Target, bacterial tRNA-specific adenosine deaminase: MDPSDYPHFMELALREAQLAFEENEVPVGAVVVFENKVIGRGHNRTIALADATAHAEIIALSAAYGHFSDWRLEDCYLFSTLEPCVMCSGAAVLSRIRTIVYGASDPKFGGCGSIFTIPSETKLNHRCEIVRGVCEEEVAALMKLFFQQVRQNKSKVN

Starting design, an 86-residue minibinder: SLEEVKKMTKEEQAKLRAKVEKLWAKFEEIWDEASDLREKMKKGDKEAEEKYKKLAAENPPFAKDIKGGHVVFRELFEMLLALALA

Predicted complex (target, then binder):
Amino acid sequence: MDPSDYPHFMELALREAQLAFEENEVPVGAVVVFENKVIGRGHNRTIALADATAHAEIIALSAAYGHFSDWRLEDCYLFSTLEPCVMCSGAAVLSRIRTIVYGASDPKFGGCGSIFTIPSETKLNHRCEIVRGVCEEEVAALMKLFFQQVRQNKSKVN
Amino acid sequence: SLEEVKKMTKEEQAKLRAKVEKLWAKFEEIWDEASDLREKMKKGDKEAEEKYKKLAAENPPFAKDIKGGHVVFRELFEMLLALALA
């Protein structure tokens, strides 16, 4: 994939993040891309599904498996608005993702450089390329707005 | 802008949202076509090069975005965010 196309696919991931925002979920969105086509997309739904693993990346990867009828997503790109956590970084490695592209770093849970760098671990049987900072300002702004809104709702005692 | 959206009625906001969502869908379709044509151009397809130029000429609001700009995306994203906050 030409890196000049990375912002476009991150913009599609940002659209998913906005859907999560509208559902009162942490606004993380993801798309899986093969040959410049989106083959899976998802957004955070941990509250809606009552499932701690219902992250944007997991949902997008699961949809992509259905496209191939296979768990191996070789030559696929995972775009996530927020740095994938430890769980999602491991899922990307298991899926044989070629490149992980993300917008903003996650200092609390980030598995692609902040806490760990799981996709670069040489003892694993697959490594993903990591590209960071694509649409970072837009991602960070959406996250900031969400947590401001959550704080305001808690202060209303409802 | 957010202030302009807040002054709208709920019915006006719903109509604006439907319009913005239609434009978003059109943006994705145009970009996908442009992407397919670019792949054919890499393989030397001269008809694809002419179709690519025609696609840009026929879609002036999206022309910069299909050439790698992000003007339409930013406008649509900001409108959708304003509608969500209003």
């Amino acid at each position: 994939m030409d890196p000049s196309d990375y912002p476009h696919f991150m913009e599609l991931a940002l659209r998913e993040a906005q859907l999560a925002f509208e559902e009162n979920e942490v606004p993380v969105g993801a798309v899986v891309v093969f040959e410049n086509k989106v083959i899976g997309r998802g957004h955070n739904r941990t509250i809606a599904l009552a499932d701690a693993t219902a992250h944007a990346e997991i949902i997008a990867l699961s949809a992509a498996y259905g496209h191939f009828s296979d768990w191996r997503l070789e030559d696929c790109y995972l775009f996530s608005t927020l740095e994938p956590c430890v769980m999602c970084s491991g899922a990307a490695v298991l899926s044989r993702i070629r490149t992980i592209v993300y917008g903003a770093s996650d200092p609390k849970f980030g598995g692609c450089g902040s806490i760990f760098t799981i996709p670069s671990e040489t003892k694993l049987n697959h490594r993903c390329e990591i590209v960071r900072g694509v649409c970072e300002e837009e991602v960070a702004a959406l996250m900031k707005l969400f947590f401001q809104q959550v704080r305001q709702n808690k202060s209303k005692v409802n | 802008s957010l202030e302009e959206v807040k002054k709208m009625t709920k019915e006006e906001q719903a109509k604006l949202r439907a319009k913005v969502e239609k434009l978003w869908a059109k943006f994705e379709e145009i970009w996908d076509e442009a992407s397919d044509l670019r792949e054919k151009m890499k393989k030397g397809d001269k008809e694809a090069e002419e179709k690519y130029k025609k696609l840009a000429a026929e879609n002036p609001p999206f022309a910069k975005d299909i050439k790698g700009g992000h003007v339409v995306f930013r406008e649509l994203f900001e409108m959708l965010l304003a509608l969500a906050l209003a």

The site was largely helical. Target residues Asp5 to Glu22 presented a mixture of charged, polar and hydrophobic side chains, flanked by Asn36, Lys37 and Arg41 and by Leu142 and Leu145. The binder met this surface with its second and fourth helices. All structures and outcomes described here were computed, and no affinity was measured. Each variant carried one binder substitution and was compared with the reference, the best design up to that point.

## Variant 1

Tryptophan 31 to arginine replaced a helix 2 ring that lay against target Asp5, His8 and Phe9. Predicted binding was greatly reduced. The variant could not be placed reliably on the target, possibly because a flexible, charged chain could not reproduce the broad aromatic surface.

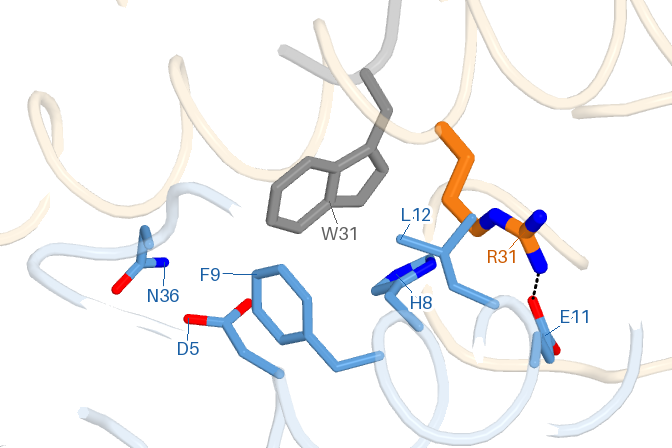
Tryptophan 31 to arginine near Asp5, His8 and Phe9, with the old side chain in gray, the new in orange and target residues in blue. These views use one predicted model apiece and draw its polar contacts as dashes; a bond that most other predictions lack is treated as absent in the text.

## Variant 2

Glutamate 28 to valine, in helix 2, removed a side chain that touched target Leu12 and formed a salt bridge with target Arg41. The predicted effect was strongly negative, and the binding geometry became uncertain. Valine is short and uncharged, so it probably left Arg41 without a partner.

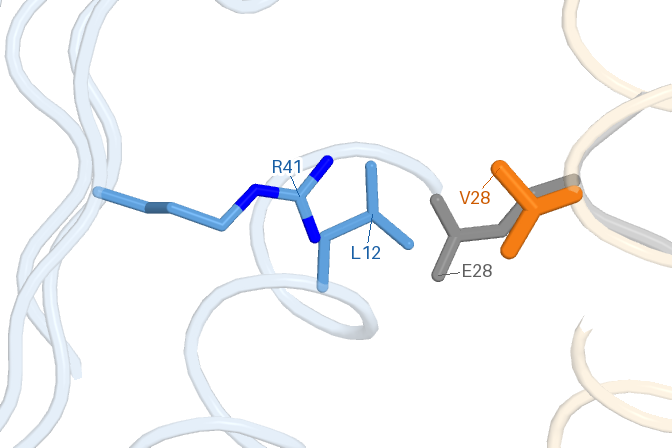
Glutamate 28 to valine, superimposed on the reference pose, with target Leu12 and Arg41.

## Variant 3

Glutamate 21 to phenylalanine altered the helix 2 salt-bridge partner of target Arg15. This variant was expected to be a much weaker binder. No dependable complex emerged, suggesting that an aromatic ring could not stand in for the charge pair.

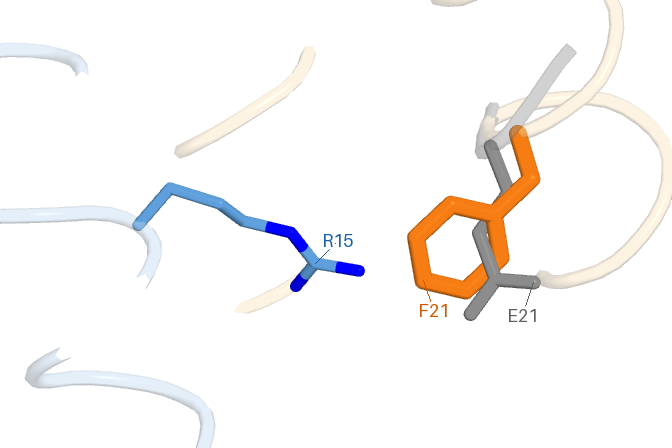
Glutamate 21 to phenylalanine, overlaid on the reference pose, with target Arg15.

## Variant 4

Leucine 80 to methionine changed a helix 4 residue that rested against target Arg15 and made a backbone hydrogen bond to target Gln18. Predicted binding was reduced, and the pose was poorly defined. Both side chains are hydrophobic, so the branched, less flexible shape of leucine may have mattered.

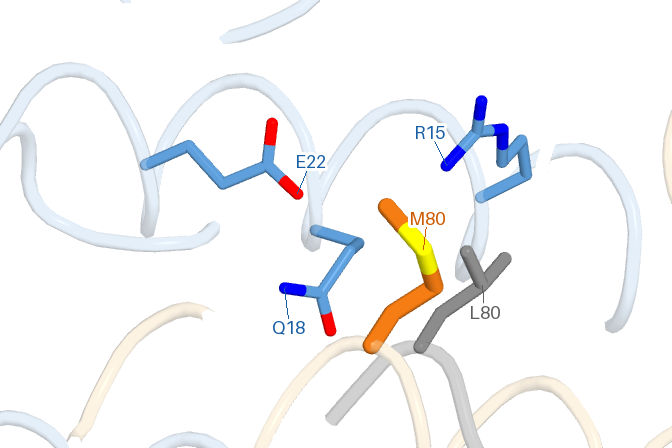
Leucine 80 to methionine beside target Arg15, Gln18 and Glu22.

## Variant 5

Arginine 38 to asparagine replaced a helix 2 residue that formed a salt bridge with target Asp5. The predicted effect was strongly positive, and this variant became the reference.

Asn38 made no persistent contact with the target, but its surroundings shifted. Binder Trp24 gained contact with target Glu11 and Leu12, binder Phe73 exchanged target Leu14 for His8, and binder Phe27 left His8. Removing the long arginine may have let the helices settle more favorably.

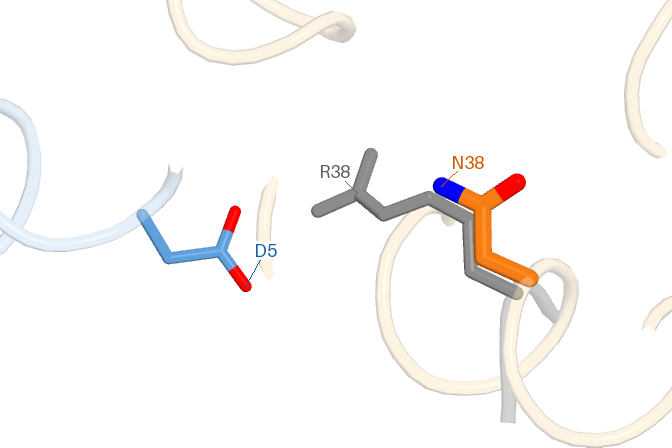
Arginine 38 to asparagine with target Asp5.

## Variant 6

Tryptophan 31 to tyrosine put a smaller aromatic residue at the position facing target Asp5, His8 and Phe9. Predicted binding was essentially unchanged, and tryptophan was retained.

Tyr31 kept the His8 contact and hydrogen-bonded to Asp5, but lost Phe9. Binder Lys67 also paired with Asp5. The new polar interactions may have offset the smaller ring.

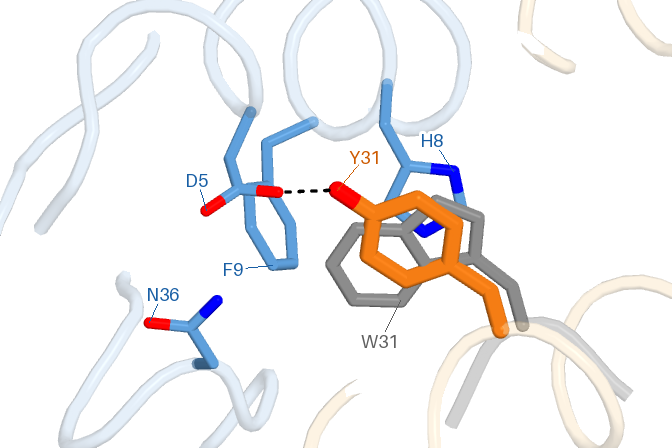
Tryptophan 31 to tyrosine near target Asp5, His8 and Phe9.

## Variant 7

Valine 72 to isoleucine enlarged a helix 4 residue that had no lasting contact with the target. The predicted effect was neutral, and the substitution was not kept. Ile72 likewise stayed clear of the target. Elsewhere, binder Asp32 leaned against target Lys37 and binder Arg74 paired with target Glu11, without evident benefit.

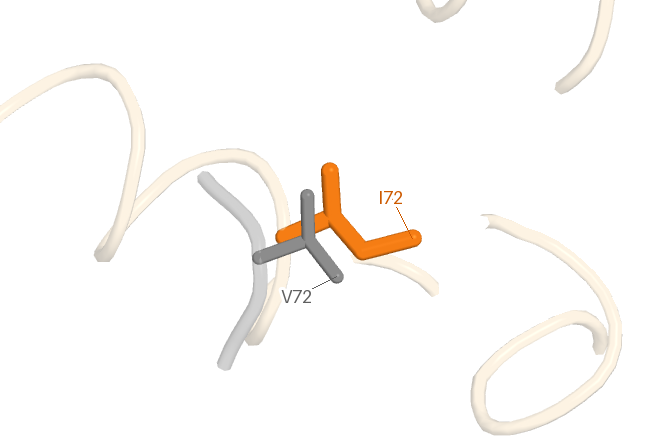
Valine 72 to isoleucine, with no target residue near enough to be drawn.

## Variant 8

Histidine 70 to tyrosine modified a helix 4 residue that touched target Pro7 and Glu11. Predicted binding stayed about the same, so histidine remained. Tyr70 lay against target Pro7 and His8, and the salt bridge from binder Arg74 to Glu11 appeared again. Either ring seemed able to cover this patch.

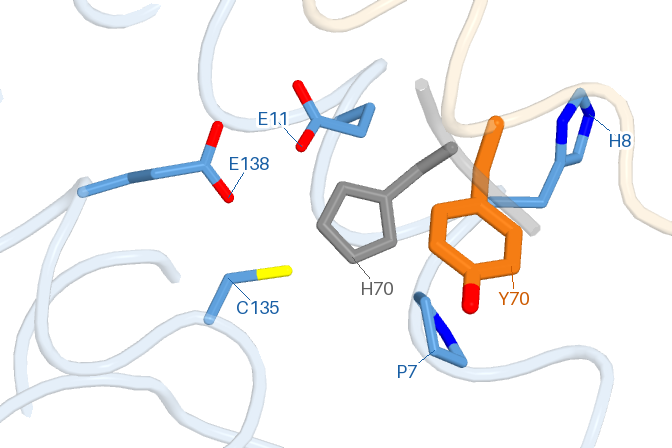
Histidine 70 to tyrosine beside target Pro7, His8 and Glu11.

## Variant 9

Glutamate 39 to arginine reversed the charge of a helix 2 residue that only grazed target Asn36. The variant was expected to be a far weaker binder and had no well-defined pose. So marginal a contact did not explain the loss, although added positive charge near target Lys37 may have contributed.

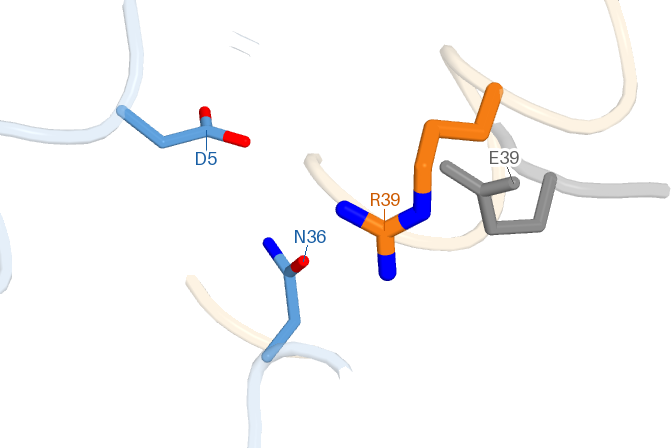
Glutamate 39 to arginine with target Asp5 and Asn36.

## Variant 10

Arginine 17 to tyrosine removed a helix 2 charge that paired with target Glu22 but also sat close to the like charge of target Arg15. Predicted binding was sharply reduced, and the binder's placement was uncertain. The salt bridge was probably worth more than any relief from repulsion.

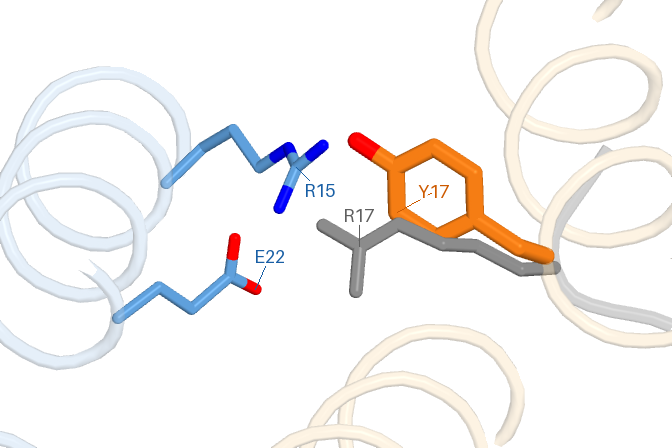
Arginine 17 to tyrosine, superimposed on the reference pose, with target Arg15 and Glu22.

## Variant 11

Arginine 17 to leucine placed an aliphatic side chain at the same position, by target Arg15 and Glu22. The predicted effect was strongly negative, again without a reliable complex. That two different uncharged residues fared alike suggested a need for positive charge opposite Glu22.

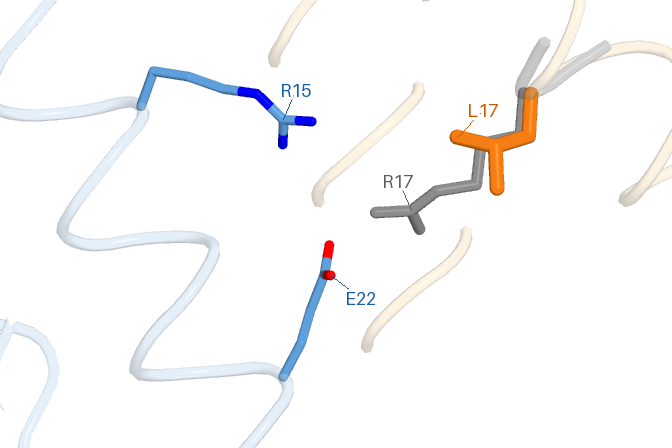
Arginine 17 to leucine, overlaid on the reference pose, with target Arg15 and Glu22.

## Variant 12

Tryptophan 31 to leucine set a nonaromatic hydrophobic residue where the ring had met target Asp5, His8 and Phe9. A much weaker binder was expected, and no trustworthy pose was found. Since tyrosine was tolerated while arginine and leucine were not, this patch appeared to need a flat aromatic surface.

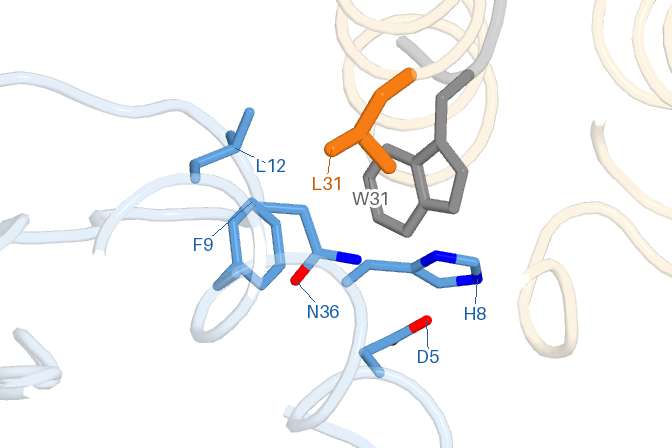
Tryptophan 31 to leucine near target Asp5, His8 and Phe9.

## Variant 13

Alanine 84 to serine added a hydroxyl near the end of helix 4, where alanine touched target Glu22. Predicted binding was improved, and the variant became the new reference.

Ser84 kept that contact, and a small polar residue may suit the neighboring carboxylate, although no hydrogen bond was seen. Binder Arg74 paired with target Glu11, but it had also done so in neutral variants, so the contacts did not fully explain the gain.

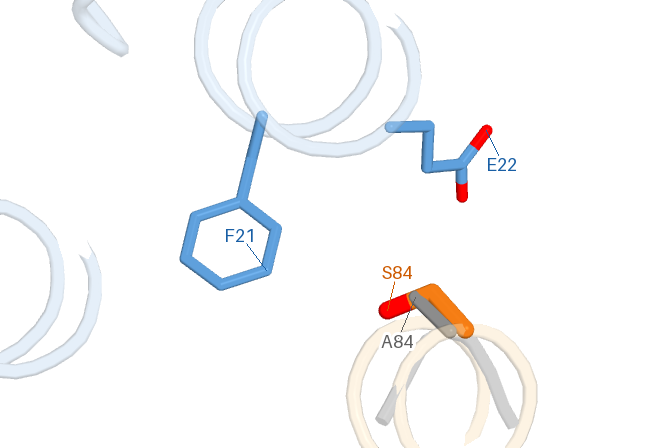
Alanine 84 to serine beside target Phe21 and Glu22.

## Variant 14

Phenylalanine 73 to lysine replaced a helix 4 ring that lay against target His8 and Glu11. The predicted effect was negative.

Lys73 hydrogen-bonded to His8 and formed a salt bridge with Glu11, and binder Ser84 gained a hydrogen bond to target Glu22. However, binder Leu85 lost contact with target Leu145. The added polar bonds apparently did not make up for the lost hydrophobic packing.

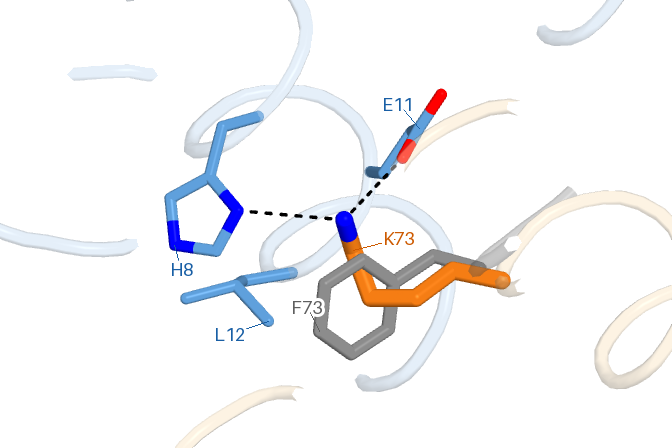
Phenylalanine 73 to lysine with target His8, Glu11 and Leu12.

## Variant 15

Leucine 81 to glutamate introduced a charge where helix 4 touched target Leu145. Predicted binding was greatly reduced, and the complex could not be modelled with confidence. Burying a carboxylate against this nonpolar patch was probably costly.

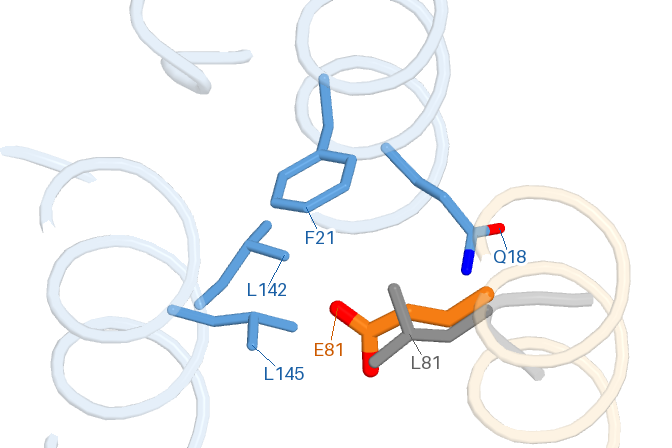
Leucine 81 to glutamate, superimposed on the reference pose, with target Phe21, Leu142 and Leu145.

## Variant 16

Phenylalanine 77 to arginine exchanged a helix 4 ring that contacted target Leu14, Gln18 and Leu142, at a position whose backbone hydrogen-bonded to Gln18. This variant was expected to be a stronger binder and became the reference.

Arg77 lost Leu142 but kept the other interactions, adding a salt bridge with target Glu11 and a further hydrogen bond to Gln18. Binder Leu81 also reached Gln18, while binder Trp24 left Glu11. Arginine probably suited this mixed surface because its aliphatic stem could cover Leu14 while its charged tip reached polar partners.

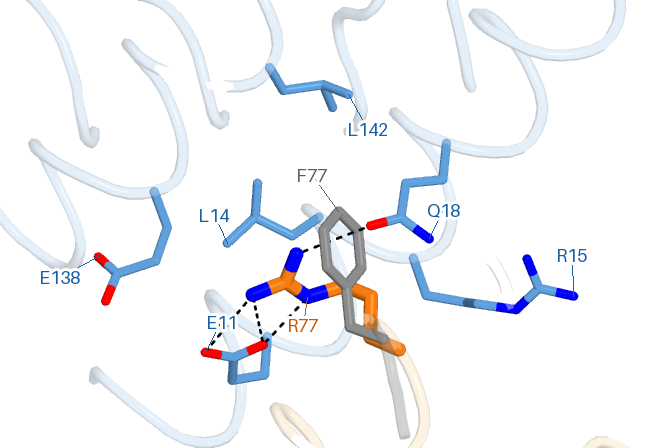
Phenylalanine 77 to arginine among target Glu11, Leu14, Gln18 and Leu142.

## Final design and target preferences

The best design combined arginine 38 to asparagine, alanine 84 to serine and phenylalanine 77 to arginine. It was expected to be a much stronger binder than the starting design, and its interface was modelled with confidence.

Final sequence: SLEEVKKMTKEEQAKLRAKVEKLWAKFEEIWDEASDLNEKMKKGDKEAEEKYKKLAAENPPFAKDIKGGHVVFRELREMLLALSLA

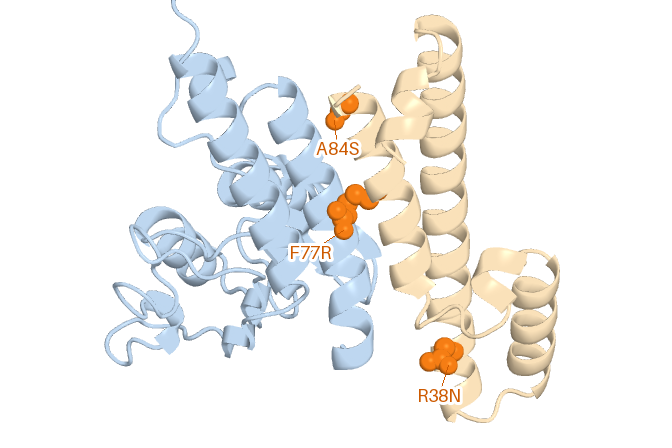
The final complex, with the target in pale blue, the binder in pale orange and side chains that differ from the start as orange spheres.

On binder helix 2, the predictions favored complementary charges: Arg17 opposite target Glu22, Glu21 opposite target Arg15, and Glu28 opposite target Arg41. They also favored tryptophan or tyrosine at position 31, against target His8, and asparagine over arginine at 38.

On helix 4, they favored Phe73 against target His8 and Glu11, Leu80 against target Arg15, and Leu81 against target Phe21 and Leu145. Arginine was preferred at 77, between target Glu11 and Gln18, and serine at 84, beside target Glu22. Positions 70 and 72 tolerated the conservative changes tried.

The predictions argued against uncharged residues at 17, 21 and 28, nonaromatic residues at 31, arginine at 39, methionine at 80, and the charges tried at 73 and 81. A salt bridge alone was a poor guide to predicted binding, since the one at position 38 was better removed and the one gained at 73 did not repay the loss of the ring.